Engineer: A phenylalanine in a loop marks this site on an ABC-type polar-amino-acid transporter.

The target is: MPFLEIDDVHKSYGSTPVLRGISIDVEAHEVVCLIGASGSGKSTLLKCINALEPIDSGEIVLDGDPITGAGVDVNRLRRNVGMVFQSYNLFPHMSVLENITLAPMLVGGVAKDAAEAEAIDLLRRVGMEAKATAHPDSLSGGQQQRVAIVRAMAMKPQALLLDEITAALDPELVGDVLEIVRALAAEGMTMLLATHEMGFAKEVASQVCFLHQGQILERGIPEQIFTDPREERTQQFLHRVLASGRL

The starting binder, a 68-residue minibinder with three helices, is: DIYEKILKLLKKAIKEEEKDGSISPETIKDFRKLFKLIKKSGSSPNLDLDEDASDEEIVNFFKQLLGI

Predicted structure:
Amino acid sequence: MPFLEIDDVHKSYGSTPVLRGISIDVEAHEVVCLIGASGSGKSTLLKCINALEPIDSGEIVLDGDPITGAGVDVNRLRRNVGMVFQSYNLFPHMSVLENITLAPMLVGGVAKDAAEAEAIDLLRRVGMEAKATAHPDSLSGGQQQRVAIVRAMAMKPQALLLDEITAALDPELVGDVLEIVRALAAEGMTMLLATHEMGFAKEVASQVCFLHQGQILERGIPEQIFTDPREERTQQFLHRVLASGRL
Amino acid sequence: DIYEKILKLLKKAIKEEEKDGSISPETIKDFRKLFKLIKKSGSSPNLDLDEDASDEEIVNFFKQLLGI
């Protein structure tokens, strides 16, 4: 049984359709990458999965539990799925440690000492232990994004949704963030990744889905999608991305 | 001082969500005041939110940060 089942999901903002019947299954421990142009629906889909946006029709099922529809306990479902955005969304007046421990303490009921110990361990894993008492305004964008990933991991989610998490970073900072995501993939974290880092997607994804105008036009293993795309729109998209130097 | 305000507001929001299934208009107004204070300080992250963002956008921003 797939860990995440997305079935014929539709979403509009007013009269403007954004998702036009998206179906994707994600197995436990699988890394699925979403590629496609701005406006193709990638971010909207991730927000629908994380229940930040309602869907118009269809169904999303997480580990056997529907997360769309009436009566859903959104707080319980969100504790199992972490989301990391392009914007770091760190509280500027809280330290790194305070940003990471906030949700475990307030939502997870974790005692302060235990939450801090886990946060320090996570920070060590991403090379940020020395910055535990620092505040976000003293960090580079890459450092802030690493903290945001640690914050998401601190809730011990079963899956991560990653929405273009390197797109706002200077190129020299991208590698450190991608190394963290690579390590998470190697540890078996279930992930759904919206990205323009095609080389990285080729390296870690088990499945790549090309989104165009709210639909999945093509899906397959990375080798097929990146070396032998079959849909004309996929070919055009990859041609433009390669010409821009994004690999 | 800002940390304490954030902590109190988040605790209140969590209790309201657990009890009522939604965050009260008064608490949303407090989030909006806090959001404006944070943006005025110049320490805000790069957000899609304008200062005139809707109540729904403000709530979604904080829900994203908490996983509520």

Analyst: Every structure and binding outcome here is a computed prediction, with no assay behind it.

Engineer: Binder Y3, in helix 1, rests on target M94 and E98, loop residue N46 grazes S87, and L65, in helix 3, meets that phenylalanine, F91. After Y3→R/N46→H/L65→T, how well does it bind?

Analyst: Probably better, so this becomes the baseline. R3 forms a salt bridge with target E98, H46 meets Y88, and T65 touches N89 and F91. The charge pairing plausibly helps, though no substitution is isolated.

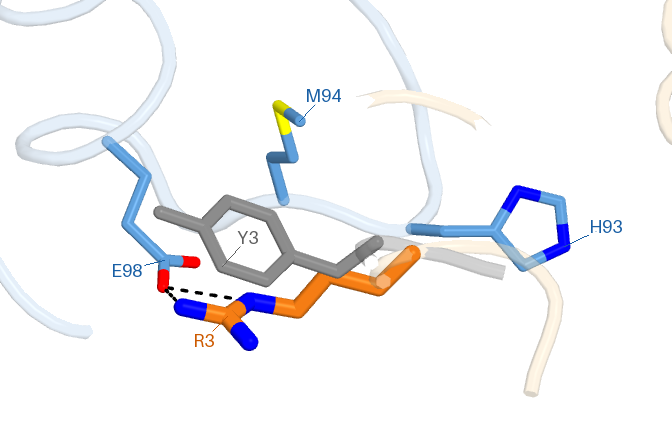
Y3→R near target H93, M94 and E98, with the old side chain gray, the new orange and target residues blue. In every panel, a dashed line is a polar contact in that particular model; only those that persist from model to model count as bonds in the text.

Engineer: In helix 1, L7 touches target M94, and L10 lies against L102 and L106. Is L7→I/L10→K neutral for binding?

Analyst: No, it's predicted to be highly detrimental, and the baseline stays. No reliable placement emerges, perhaps because lysine brings charge into a hydrophobic patch.

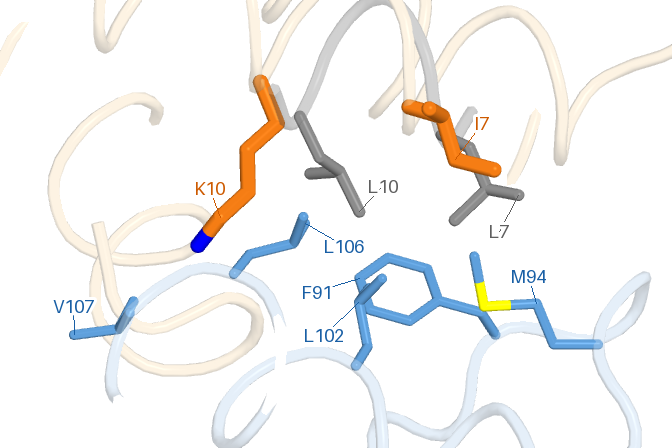
L7→I/L10→K near target M94, L102 and L106.

Engineer: Binder I2 leans on target H93, and R3 pairs with E98. Is I2→D/R3→S likely to strengthen binding?

Analyst: No, it probably weakens it, so it's dropped. The binder shifts. D2 still touches target H93 and S3 hydrogen-bonds to E98, but that may not replace the salt bridge.

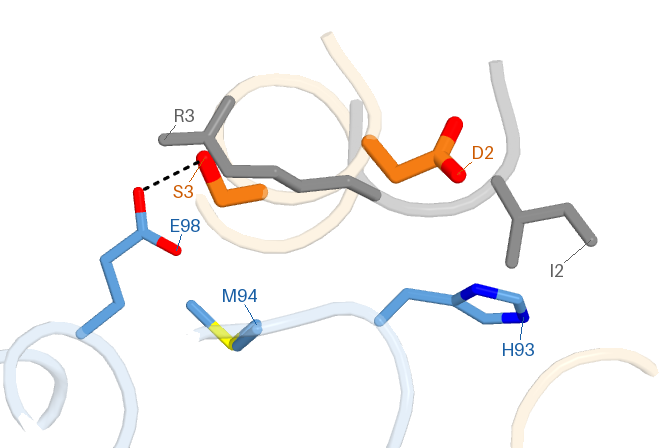
I2→D/R3→S near target H93, M94 and E98.

Engineer: I2→N/R3→N/G67→D changes the same pair plus tail residue G67, which skims target R78 and R79. How well does that bind?

Analyst: Probably less well, and the baseline holds. With no dependable pose, blaming the loss of R3's charge is only a guess.

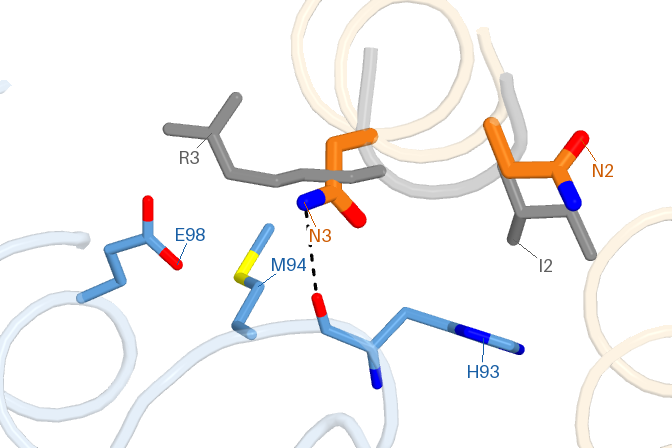
I2→N/R3→N near target H93, M94 and E98.

Engineer: Binder I6 touches target F91 and M94, L10 touches L102 and L106, Q64 meets F85, and I68 contacts R78 and V107. Is I6→E/L10→I/Q64→G/I68→V neutral?

Analyst: Yes, predicted neutral, and not carried forward. In a shifted pose, E6 hydrogen-bonds to target H93, I10 and V68 keep their partners, and G64 makes little contact. Binder D48 loses target S87 and N89, so gains and losses may cancel.

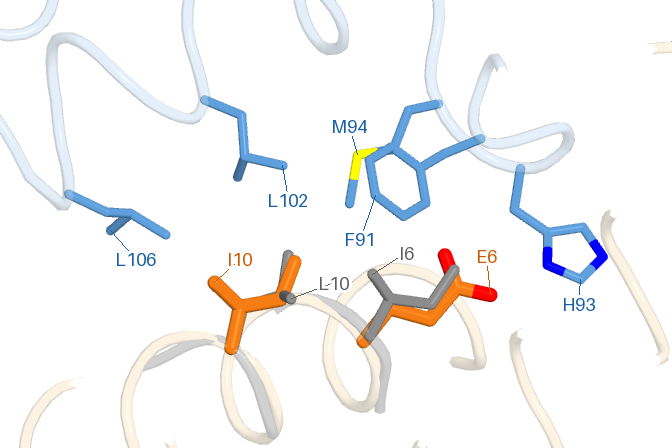
I6→E/L10→I near target F91, H93, M94 and L102.

Engineer: E18, in helix 1, has no lasting target contact. Is E18→Q likely to strengthen binding?

Analyst: Yes, likely, and it joins the baseline. Q18 only brushes target N75 and V107, while binder H46 gains hydrogen bonds to Q144 and the N89 backbone. The local contacts don't explain the improvement.

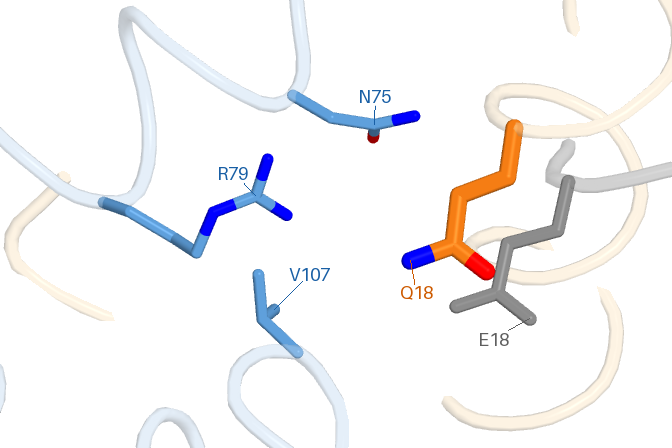
E18→Q near target N75, R79 and V107.

Engineer: Where helix 3 runs into the tail, K63 touches target L52, Q64 contacts F85 and N89, G67 is free, and I68 meets V107. How is binding after K63→R/Q64→G/G67→A/I68→V?

Analyst: Probably better, and all four are kept. R63 lies against target R78 despite their like charges, V68 keeps V107 and adds a backbone hydrogen bond to R78, and G64 and A67 make only glancing contact. Less bulk at 64 and 68 may help the tail settle, although both substitutions also appear in the neutral variant.

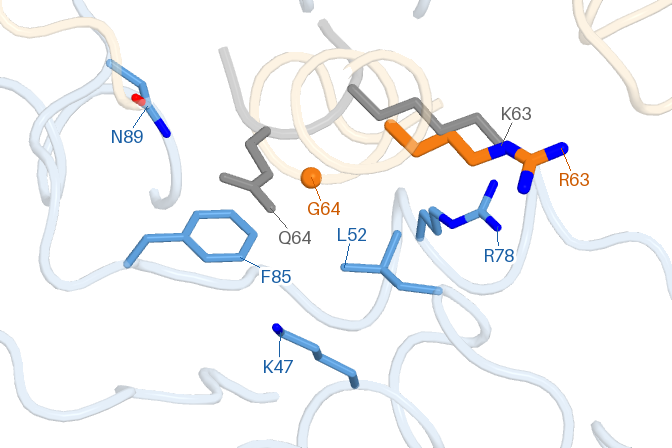
K63→R/Q64→G near target L52, R78, F85 and N89.

Engineer: Binder Q18 grazes target N75, R79 and V107. Is Q18→F a neutral change?

Analyst: Yes, it's expected to be, so glutamine stays. The ring rests on target N75 and V107, suggesting extra packing here adds little.

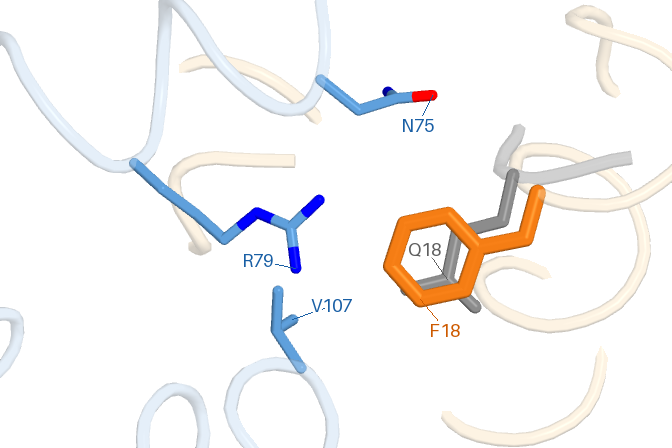
Q18→F near target N75, R79 and V107.

Engineer: Binder K11 touches target L106, S41 in helix 2 skims H93, G64 skims L52, M83 and F85, and L66 meets L102. Would K11→E/S41→R/G64→P/L66→I strengthen binding?

Analyst: No, it probably weakens it greatly, and it's discarded. E11 and R41 keep similar contacts. P64 reaches target F85, N89 and R151, but I66 loses its hold and binder L10 leaves target L102. Proline may distort helix 3, and beta-branched isoleucine may fit poorly.

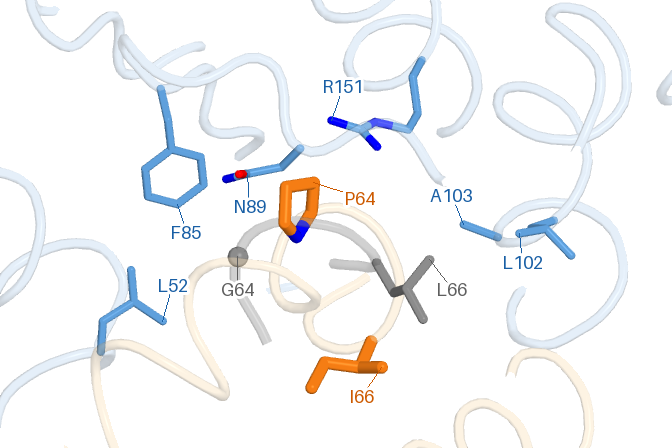
G64→P/L66→I near target F85, N89, L102 and R151.

Engineer: Binder I6 sits on target F91 and M94, and L66 on L102. After I6→E/L66→F, how well does it bind?

Analyst: Probably better, making a new baseline. E6 keeps that packing and hydrogen-bonds to target H93 and the backbone of H93 and M94. F66 spans target F91, L102 and A103. A carboxylate suits backbone amides, and a ring suits the hydrophobic patch. Since E6 also appears in a neutral variant, its value may depend on its surroundings.

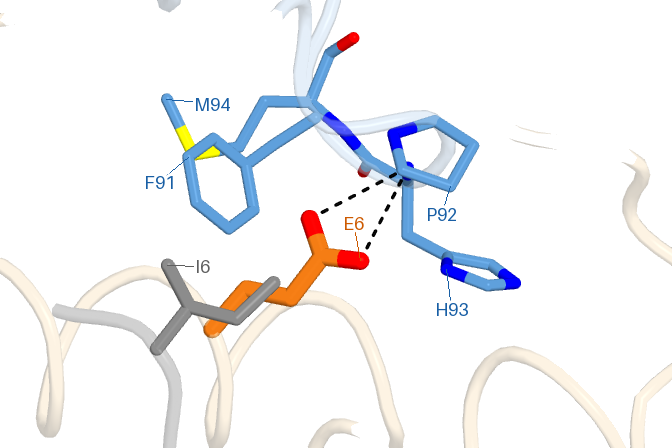
I6→E near target F91, P92, H93 and M94.

Engineer: Alongside E6's network, binder L7 touches target M94, L10 touches F91, M94 and L102, and loop residue D48 holds S87 and N89. Is E6→Q/L7→A/L10→I/D48→Y neutral?

Analyst: No, predicted binding falls sharply, so the baseline stands. Q6 loses the hydrogen bonds, and none of Q6, A7 or I10 packs against target M94. Y48 gains target Y88 but loses the backbone bond to N89. A looser grip on that loop is the likely cause.

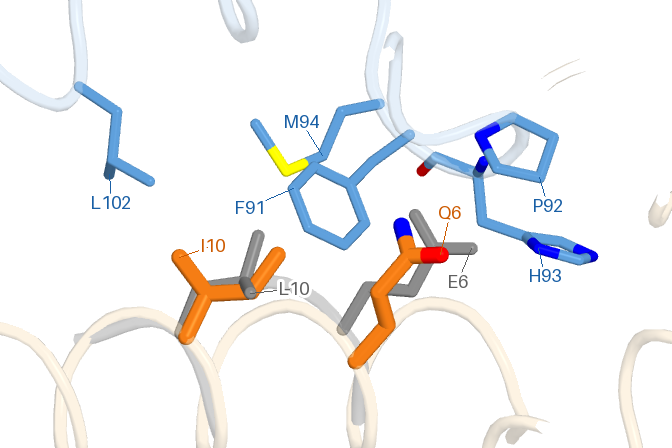
E6→Q/L10→I near target F91, H93, M94 and L102.

Engineer: Binder R3 pairs with target E98, E6 bonds to H93 and M94, and Q18 and helix 3's N60 bond to the backbones of L106 and L52 respectively. Is R3→K/E6→D/Q18→F/N60→E likely to help?

Analyst: No, it probably binds far less well, and it's set aside. The binder shifts, K3 and D6 lose steady contact, F18 grazes target N75, and E60 approaches the like-charged target E53. Shorter reach at 3 and 6, plus repulsion, could explain it.

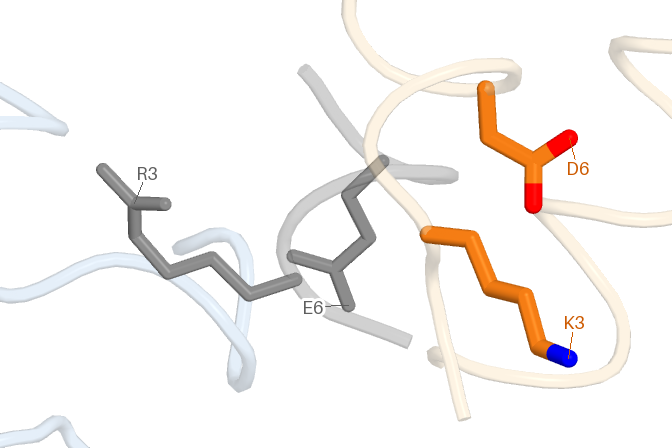
R3→K/E6→D, with the old binder laid onto the new pose and no target residue close enough to draw.

Engineer: E17, in helix 1, has a salt bridge with target R78. Helix 2's I38 and loop residues S43 and P45 touch target P92, and S43 also bonds to D137. How is binding after E17→L/I38→L/S43→K/P45→K?

Analyst: Probably better, and the baseline takes all four. L38 and K43 stay on target P92, L17 skims N75, and K45 has no steady partner. Binder R3 gains a bond to the target's H93 backbone, but with other polar contacts lost, the improvement has no clear explanation.

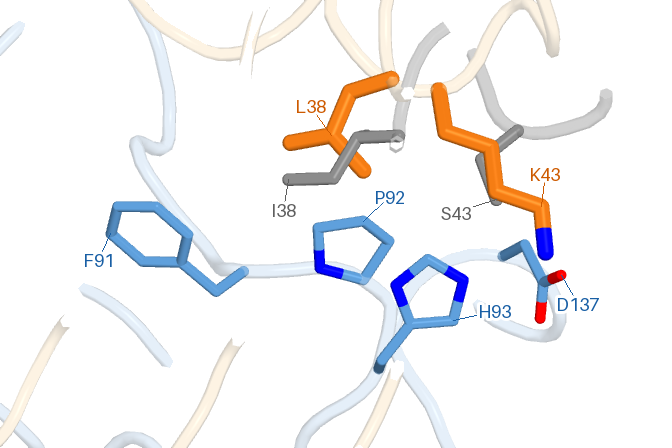
I38→L/S43→K near target P92, H93 and D137.

Engineer: Binder Q18 bonds to target L106 and V107, F31 in helix 2 touches F91, H46 holds Y88 and N89, and V68 holds R78 and V107. Is Q18→H/F31→Y/H46→Q/V68→L neutral?

Analyst: Yes, neutral in the prediction, so the baseline is unchanged. H18 touches target V107 and Y31 disengages. Q46 and L68 retain the backbone bonds to target N89 and R78, which may explain the tolerance.

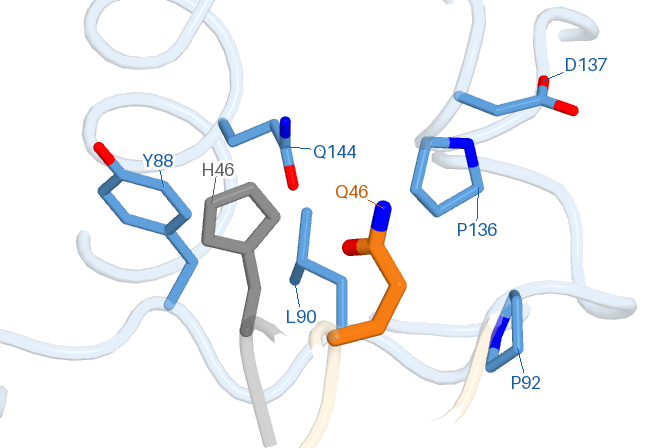
H46→Q near target Y88, P92 and Q144.

Engineer: Binder K43 touches target P92, N60 bonds to L52, A67 meets M155, and V68 holds R78 and V107. Is K43→L/N60→L/A67→Y/V68→R likely to strengthen binding?

Analyst: No, it probably weakens it severely, and it isn't kept. L43 adds target H93, but L60 loses the hydrogen bond, Y67 trades M155 for V107, and R68 merely brushes L77 and R79. Bulk and positive charge near the target's arginines may displace the tail.

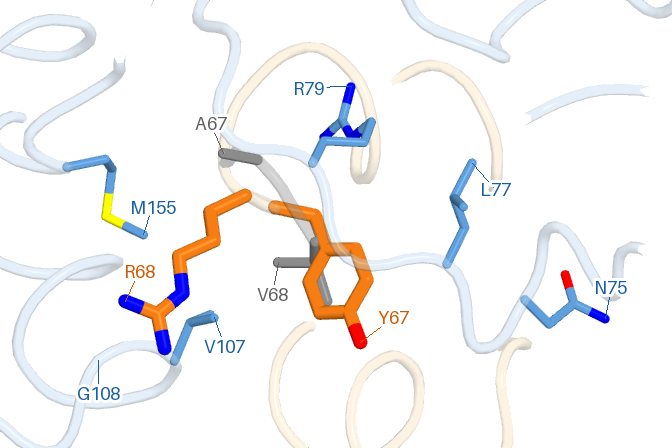
A67→Y/V68→R near target R79, V107 and M155, with the old binder laid onto the new pose.

Engineer: Which design is best overall?

Analyst: The baseline completed by E17→L/I38→L/S43→K/P45→K. It has a confidently modelled interface and is predicted to bind far better than the start.

Its sequence is: DIREKELKLLKKAIKELQKDGSISPETIKDFRKLFKLLKKSGKSKHLDLDEDASDEEIVNFFRGTFAV

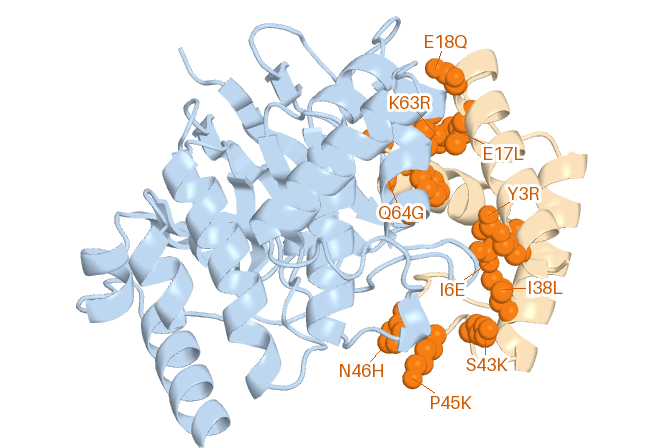
The final complex, with the target pale blue, the binder pale orange and side chains that differ from the start as orange spheres.

Engineer: What does this target want from a binder?

Analyst: The predictions favor hydrophobic cover over target F91, M94, L102 and L106, supplied by binder L7, L10, I14, F61 and F66. Beside it, they favor arginine at 3 for target E98 and glutamate at 6 for the H93 and M94 backbone. Binder 46 and 48 hold target N89 through backbone bonds, N60 bonds to L52, and a tail with a small residue at 67 and an aliphatic one at 68 fits against M155, V107 and R78. Glutamine is preferred to glutamate at 18, the only gain traced to a single substitution.

The warnings come from combined substitutions, so they are less certain. The predictions disfavor charge at binder 10, shortened side chains at 3, 6 and 7, proline in helix 3, an acid at 60, and large aromatic or positive residues in the tail.